The starting design is a 93-residue minibinder that lays its fourth and fifth helices and its tail against an N-acetyltransferase from Coprobacillaceae. Every structure and outcome here comes from a prediction model, so real binding may differ.

Target: MIYVNNNICIENNQFSLKMVKFEDAKDLLKVYSDSKALQLFNSDNCHGDDFHYETVQRMTEAISFWLENSKKKHFIRLCIIDKKINVAIGTIELFQRRSEDYYNGKAIMRLDLRNDYEKSEYIKIILQLIIPHIYIICHSDFVAIKIPVFAKERLKAIEDLDFKSEEEYLIGTDGTQYSHYYTKKLNYI

Starting binder: LRPLPEVLAEVARRFDPRVAAELEKVFNSDDPDAIDAALDRIAARMRETSTAAQIGALLRLLRKSLGPKADEVVQQLYNKLFSEGAGTINTDN

In silico complex, binder last:
């Protein structure tokens, strides 16, 4: 289980990471209704949820589900806010994986971004912002992220942050083998 | 697990002697108000002197070295440092 702080606020000069709120629904709909952005969202082992939400009502239902699961300490989902324009432009989900596979005990990070933020410079800044917090939130010495082979801006960002490609599959609850995971050891100083 | 005096000496050496002194008060007190006040002083000091990476390293050291007895302290200190209205943390180092 993870640490949950409903008032969490992690920020640098450009971005804030805060617990998702219902007030974020209109901004986040621009993320989850965009089929170009969705190609980069990790739906592995999500039981058919492809994160394609087309109405404010459906987006609000998703936020409600995320908040319910954070109360149960299953995962946390943080809203990414561009501080210059005060707009939510994506989310980060974090949880500690419990499984029989190689990824047991590792933090899983899912990064969902509005398509115009899919640039290596933004991705790197956002990842640099969250990485110091993952051990405390997830109680994990490693973080893993799935990056599709076509996601060149994401691949550049994680390469600059010393993530390593993994040959090991992530095994879904139905036995499906998922690939393209990258890991980073969480070293502090 | 490691003895508290040894861990506090490492905190003083690697991070800040003042933080180590306040942590000693935290781990040796049964008074919730005194504990909360000491944690506030630690948070205020680290906001002025430390990066998010250094704060993470301190919290990791405490949890790994002291085990379950550090869990509440780590959580409370984290919440004081990284909640809305808590003040600015330098993220560059």
């Amino acid at each position: 289980m993870i640490y949950v702080n409903n008032n969490i606020c992690i920020e640098n000069n450009q971005f804030s990471l805060k617990m998702v709120k219902f007030e974020d629904a209109k901004d986040l709909l621009k993320v989850y209704s965009d089929s170009k952005a969705l190609q980069l969202f990790n739906s592995d082992n999500c039981h058919g949820d492809d994160f394609h939400y087309e109405t404010v009502q459906r987006m609000t239902e998703a936020i409600s589900f995320w908040l319910e699961n954070s109360k149960k300490k299953h995962f946390i989902r943080l809203c990414i806010i561009d501080k210059k324009i005060n707009v939510a432009i994506g989310t980060i989900e974090l949880f500690q994986r419990r499984s029989e596979d190689y990824y047991n005990g590792k933090a899983i990070m899912r990064l969902d971004l509005r398509n115009d933020y899919e640039k290596s410079e933004y991705i790197k800044i956002i990842l640099q912002l969250i990485i110091p917090h993952i051990y405390i939130i997830c109680h994990s010495d490693f973080v893993a992220i799935k990056i599709p082979v076509f996601a060149k801006e994401r691949l550049k960002a994680i390469e600059d942050l010393d993530f390593k490609s993994e040959e090991e599959y992530l095994i879904g609850t139905d036995g499906t083998q998922y690939s393209h995971y990258y890991t980073k050891k969480l070293n502090y100083i | 697990l490691r003895p508290l005096p040894e861990v506090l000496a490492e905190v003083a050496r690697r991070f800040d002697p003042r933080v180590a002194a306040e942590l000693e008060k935290v781990f040796n007190s049964d008074d919730p108000d005194a504990i909360d006040a000491a944690l506030d002083r630690i948070a205020a000091r680290m906001r002025e002197t430390s990066t998010a990476a250094q704060i993470g390293a301190l919290l990791r050291l405490l949890r790994k070295s002291l085990g379950p007895k550090a869990d509440e302290v780590v959580q409370q200190l984290y919440n004081k440092l990284f909640s809305e209205g808590a003040g600015t943390i330098n993220t560059d180092n």

The binder's helix 4 rests against target P132, Y135, I136 and Y188. Its helix 5 reaches target H133 and N5, and its F82 and E84 make backbone hydrogen bonds to target C9 and N7. Each round mutates the running best, initially this design.

We begin with F15M/L59N/R63Y/Q75I. Binder F15 grazes target I189, L59 touches target I136, R63 hydrogen-bonds to target H139, and Q75 meets target Y3. The variant underperforms badly in silico. N59 gains a hydrogen bond to target Y135, but Y63 loses the one to H139. That loss may matter, as may putting a polar amide against greasy I136.

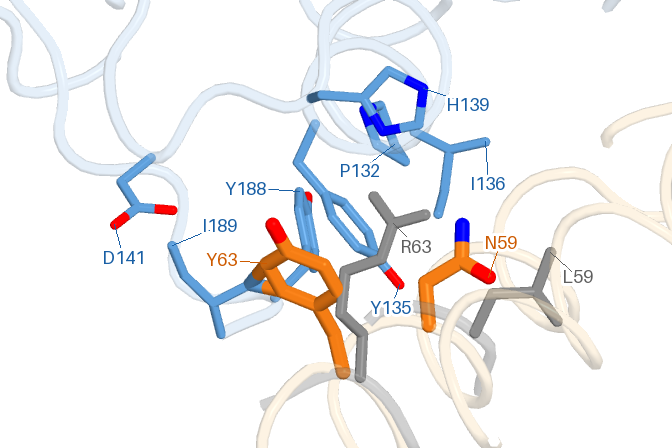
R63Y and L59N near target Y135, I136 and H139, with the old binder overlaid on the new pose, old side chains gray, new ones orange and target residues blue. Only one of the repeated predictions is pictured each time, with dashes for its possible hydrogen bonds; the text follows the consensus of the predictions, so the two can differ.

Round two is Q75H/Y78L, in helix 5. Q75 touches target Y3, while Y78 lies against target H133 and I136 and hydrogen-bonds to the histidine. This pair is expected to reduce affinity sharply, and no reliable pose emerges. Leucine lacks tyrosine's ring and hydroxyl, a plausible cause, though H75 could contribute.

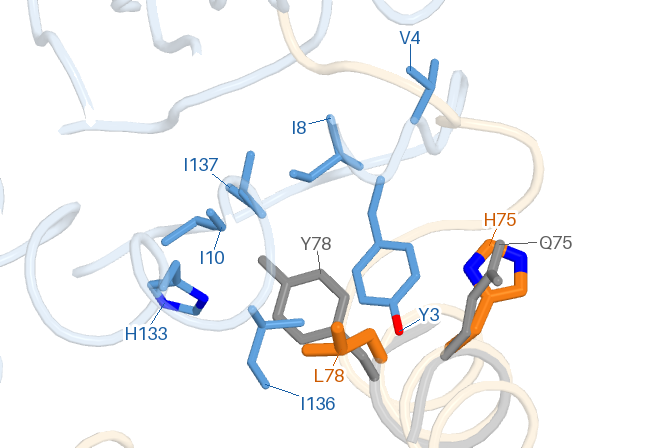
Y78L and Q75H overlaid on the earlier pose, near target Y3, H133 and I136.

Next comes R14F/A57R/R63A/E84N. R14 brushes target Y188, A57 touches target Y188 and I189, R63 holds target H139, and E84 forms a salt bridge with target K18. In silico, the variant underperforms. N84 keeps the backbone bond to target N7 without the salt bridge, R57 loses I189, and A63 is probably too short to reach H139.

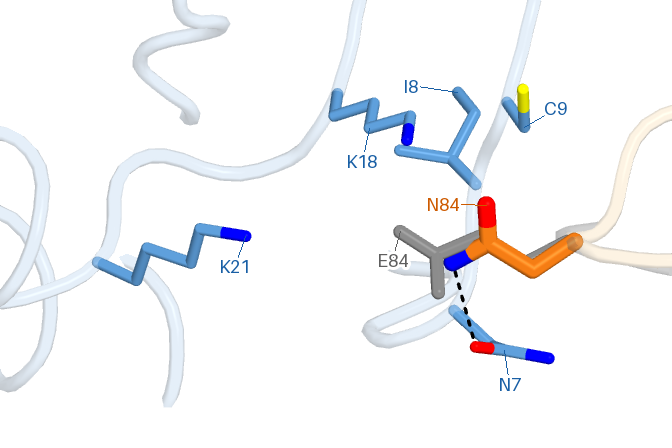
E84N beside target N7, C9 and K18.

Round four tries R14I/Q54P/F82M/I89L. R14 skims target Y188, Q54 touches target I189, F82 leans on target H133, and I89 has no lasting partner. Predicted affinity falls steeply, and the binder's placement becomes uncertain. Proline may disturb helix 4, and methionine removes a flat ring from beside H133.

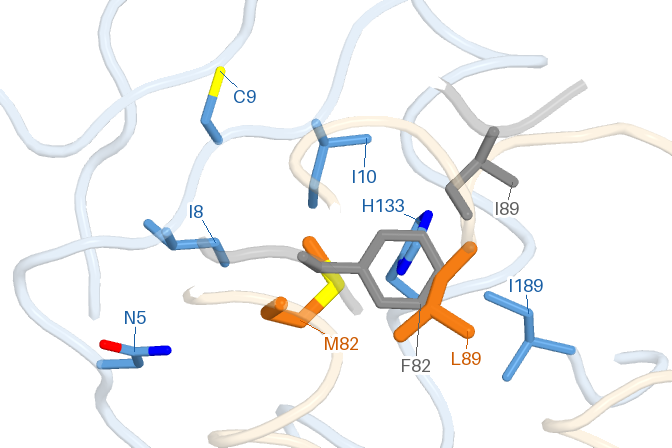
F82M and I89L with target I8, C9 and H133.

With A57Q/S83G, we change an alanine against target Y188 and I189 and a serine hydrogen-bonded to target N5. The result underperforms by a wide margin in silico. Q57 keeps only Y188, G83 loses the hydrogen bond, and binder K64 parts from target Y135 and D141. Glycine may also loosen the start of the tail.

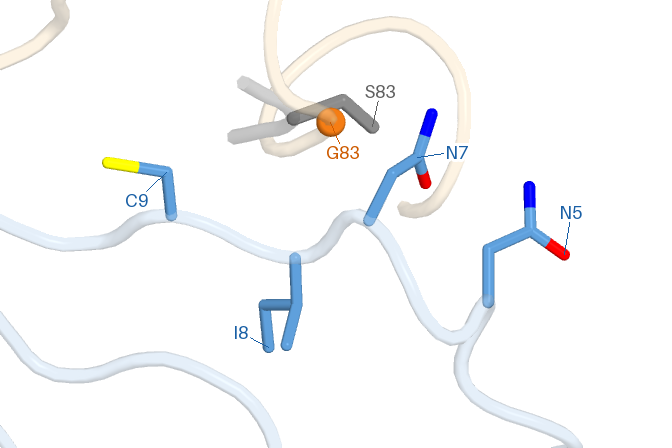
S83G next to target N5, N7, I8 and C9.

Round six brings L59V/N79T/F82Q/E84S. The original residues engage target I136, N5, H133 and K18, respectively. A large reduction in affinity is expected, and the model cannot place the binder with confidence. Shortening the leucine, replacing a hydrogen-bonding amide and removing an aromatic ring could each be responsible.

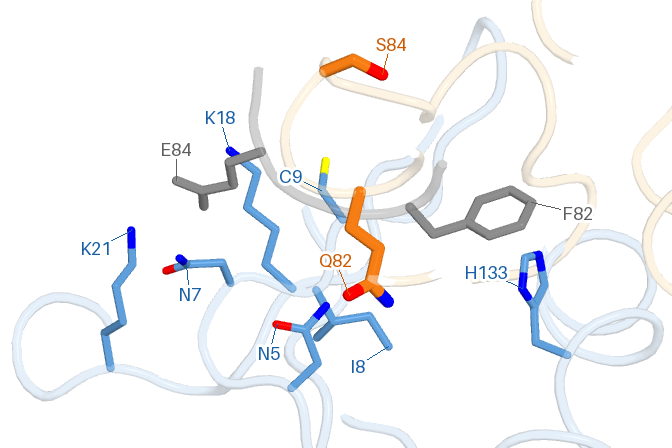
F82Q and E84S overlaid on the earlier pose, near target N7, C9, K18 and H133.

Then we have A52M/A53L/Y78F/I89L. Both alanines lie near target P132, Y78 hydrogen-bonds to target H133, and I89 has no steady contact. This set heavily underperforms in silico, without a dependable pose. Phenylalanine cannot make the hydroxyl's bond, but crowding from the larger helix 4 residues is also possible.

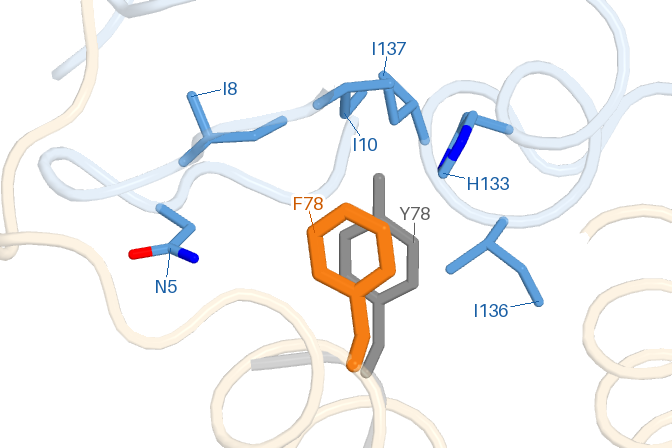
Y78F overlaid on the earlier pose, among target H133, I136 and I137.

Round eight is R60Y/D71E/Q75V/T91S. R60 lies against target Y135 and Y188 and pairs with target D141, D71 has no regular partner, Q75 touches target Y3, and T91 touches target N12. The combination is expected to enhance affinity and becomes the running best. Y60 gives up the salt bridge but keeps both target tyrosines, and binder R63 gains a hydrogen bond to the backbone of Y135. V75 retains Y3, E71 just reaches target H139, and S91 loses its contact. A ring may suit this aromatic patch, though no mutation is tested alone.

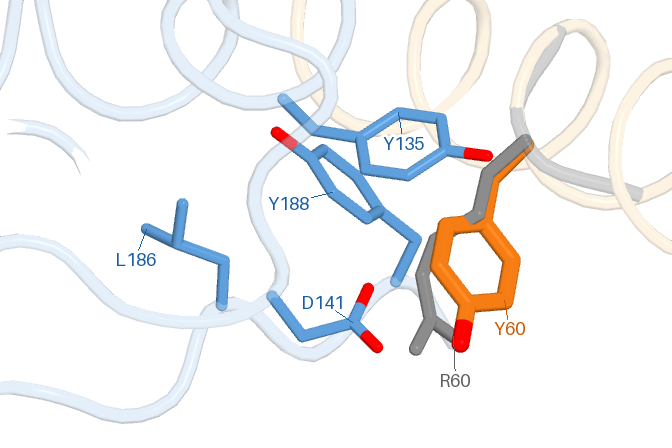
R60Y with target Y135, D141 and Y188.

Y60R/V74A restores the arginine in place of the ring against target Y135 and Y188, and trims a valine that grazes target I136. It underperforms the running best in silico. The salt bridge to target D141 returns, but position 60 loses Y188 and binder R63 loses its backbone bond. This suggests the ring is worth more than the charge pair, although V74A may share the cost.

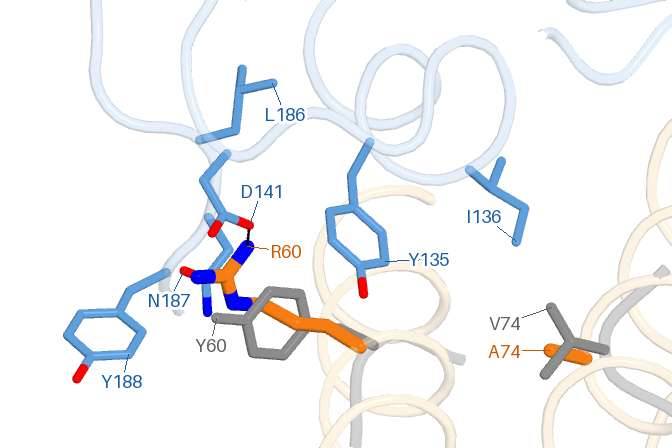
Y60R and V74A near target Y135, I136, D141 and Y188.

Round ten, Y60E/K64R, changes the same tyrosine and a lysine that contacts target Y135 and D141. These mutations are expected to reduce affinity. E60 keeps target Y188 but loses Y135, and R64 finds no steady partner. Glutamate offers less nonpolar surface and may be repelled by nearby D141.

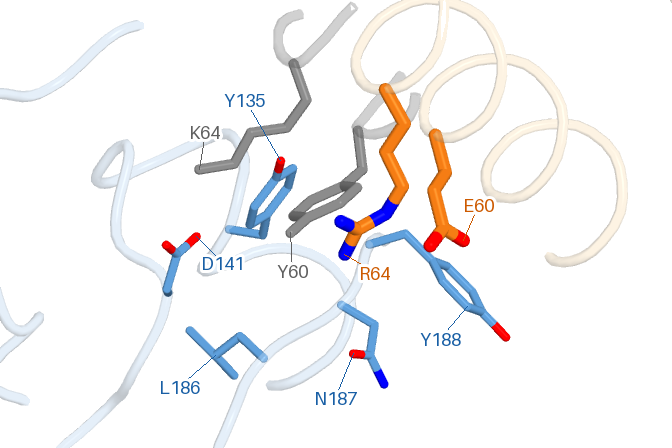
Y60E and K64R near target Y135, D141 and Y188.

We move to A57R/L59M/Y78L/N79G. A57 touches target Y188, L59 touches target I136, Y78 spans target Y3, I8, H133 and I136, and N79 hydrogen-bonds to target Y3 and N5. The variant falls far behind in silico, with no trustworthy pose. Losing Y78 again is a likely factor, and glycine both removes an amide and tends to weaken helices.

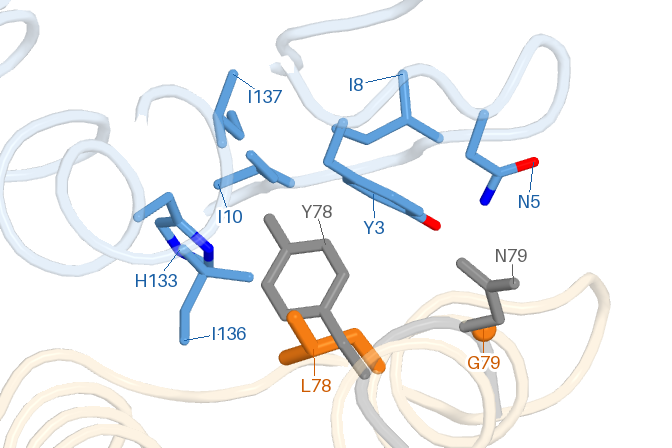
Y78L and N79G overlaid on the earlier pose, near target N5, I8 and H133.

Round twelve tests G56F/L59D/Y60M/N93M. G56 sits lightly by target P132 and Y188, L59 meets target I136, Y60 meets target Y135 and Y188, and N93 skims target Q128. Affinity is expected to drop greatly, and the pose is unresolved. A charge against I136 and the loss of the Y60 ring are both suspects, so we learn little about F56 itself.

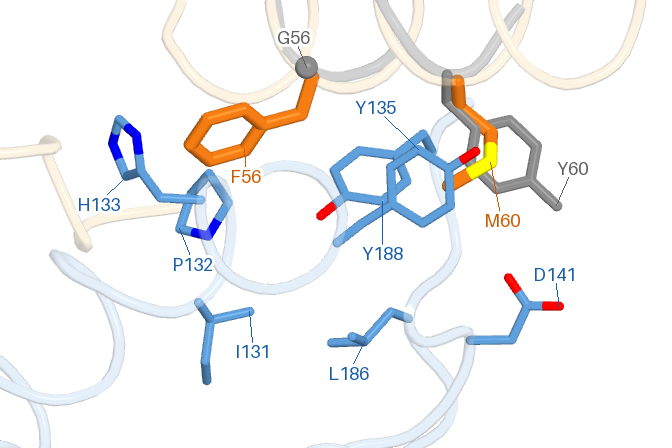
Y60M and G56F overlaid on the earlier pose, near target P132, Y135 and Y188.

Y78S/F82W changes the helix 5 aromatics that both touch target H133. In silico it underperforms severely, and no convincing complex forms. Serine probably leaves a gap, while tryptophan may be too bulky beside the backbone pairing with target C9.

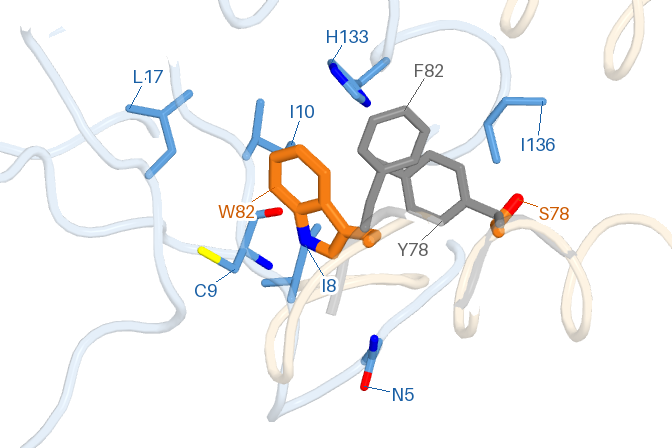
F82W and Y78S overlaid on the earlier pose, near target C9, H133 and I136.

Round fourteen is F82L/S83T. F82 contacts target H133 and C9, and S83 hydrogen-bonds to target N5. The pair is expected to reduce affinity substantially. L82 shifts to target Y3 and I8, T83 only brushes N5, and the backbone bonds to target C9 and N7 both disappear. The original residues may hold this stretch in register.

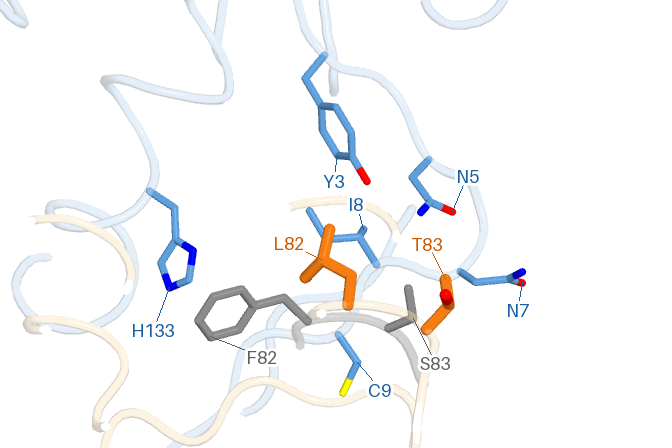
F82L and S83T among target Y3, N5, I8 and H133.

Now consider G56L/E84A. G56 hardly reaches target P132 and Y188, while E84 has its salt bridge to target K18 and backbone bond to target N7. This variant outperforms in silico and becomes the running best. L56 nestles against target P132, H133 and Y188, plausibly filling space that glycine left empty. A84 keeps the backbone bond, so the salt bridge appears dispensable here.

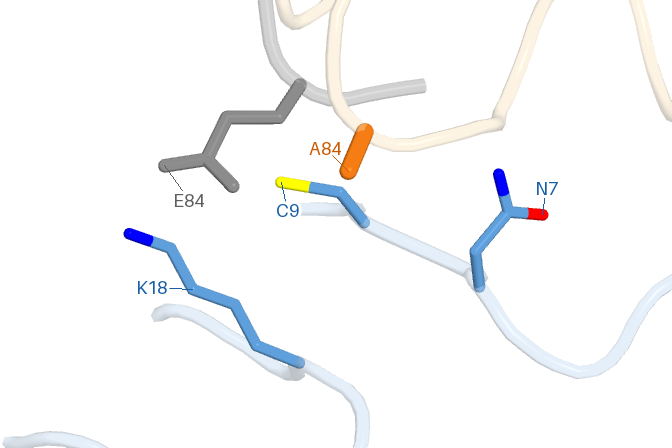
E84A beside target N7, C9 and K18.

That design is the best overall, carrying G56L/R60Y/D71E/Q75V/E84A/T91S. It far outperforms the start in silico, and its interface is predicted with confidence.

Final binder: LRPLPEVLAEVARRFDPRVAAELEKVFNSDDPDAIDAALDRIAARMRETSTAAQILALLYLLRKSLGPKAEEVVVQLYNKLFSAGAGTINSDN

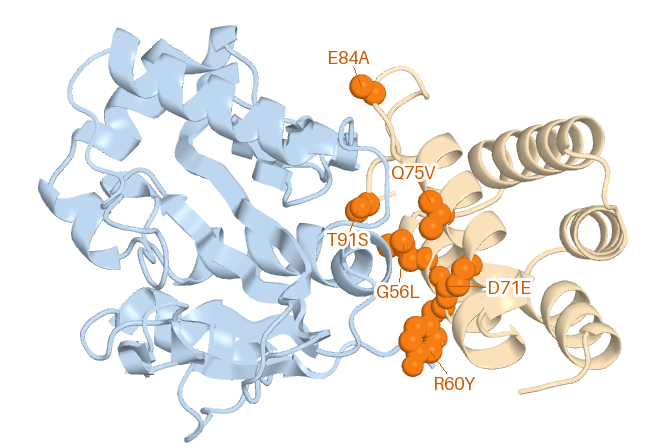
The final complex, with the target pale blue, the binder pale orange and side chains that differ from the start as orange spheres.

What does this target want from a binder? Most evidence comes from grouped mutations, but the predictions favor nonpolar and aromatic coverage of its helix from P132 to I137 and of nearby Y188. On the binder, that means leucines at 56 and 59, tyrosines at 60 and 78, and phenylalanine at 82, with the Y78 hydroxyl bonding to target H133 and R63 reaching the backbone of target Y135.

They also favor small polar side chains at 79 and 83, asparagine and serine, facing target N5 and N7, and backbone pairing from positions 82, 84 and 91 to target C9, N7 and E11. The salt bridges from positions 60 and 84 appear expendable. They argue against polar or charged residues at 59, a charge in place of Y60, glycine at 79 or 83, and replacing Y78 or F82, since every variant that changes either ring fares far worse in silico.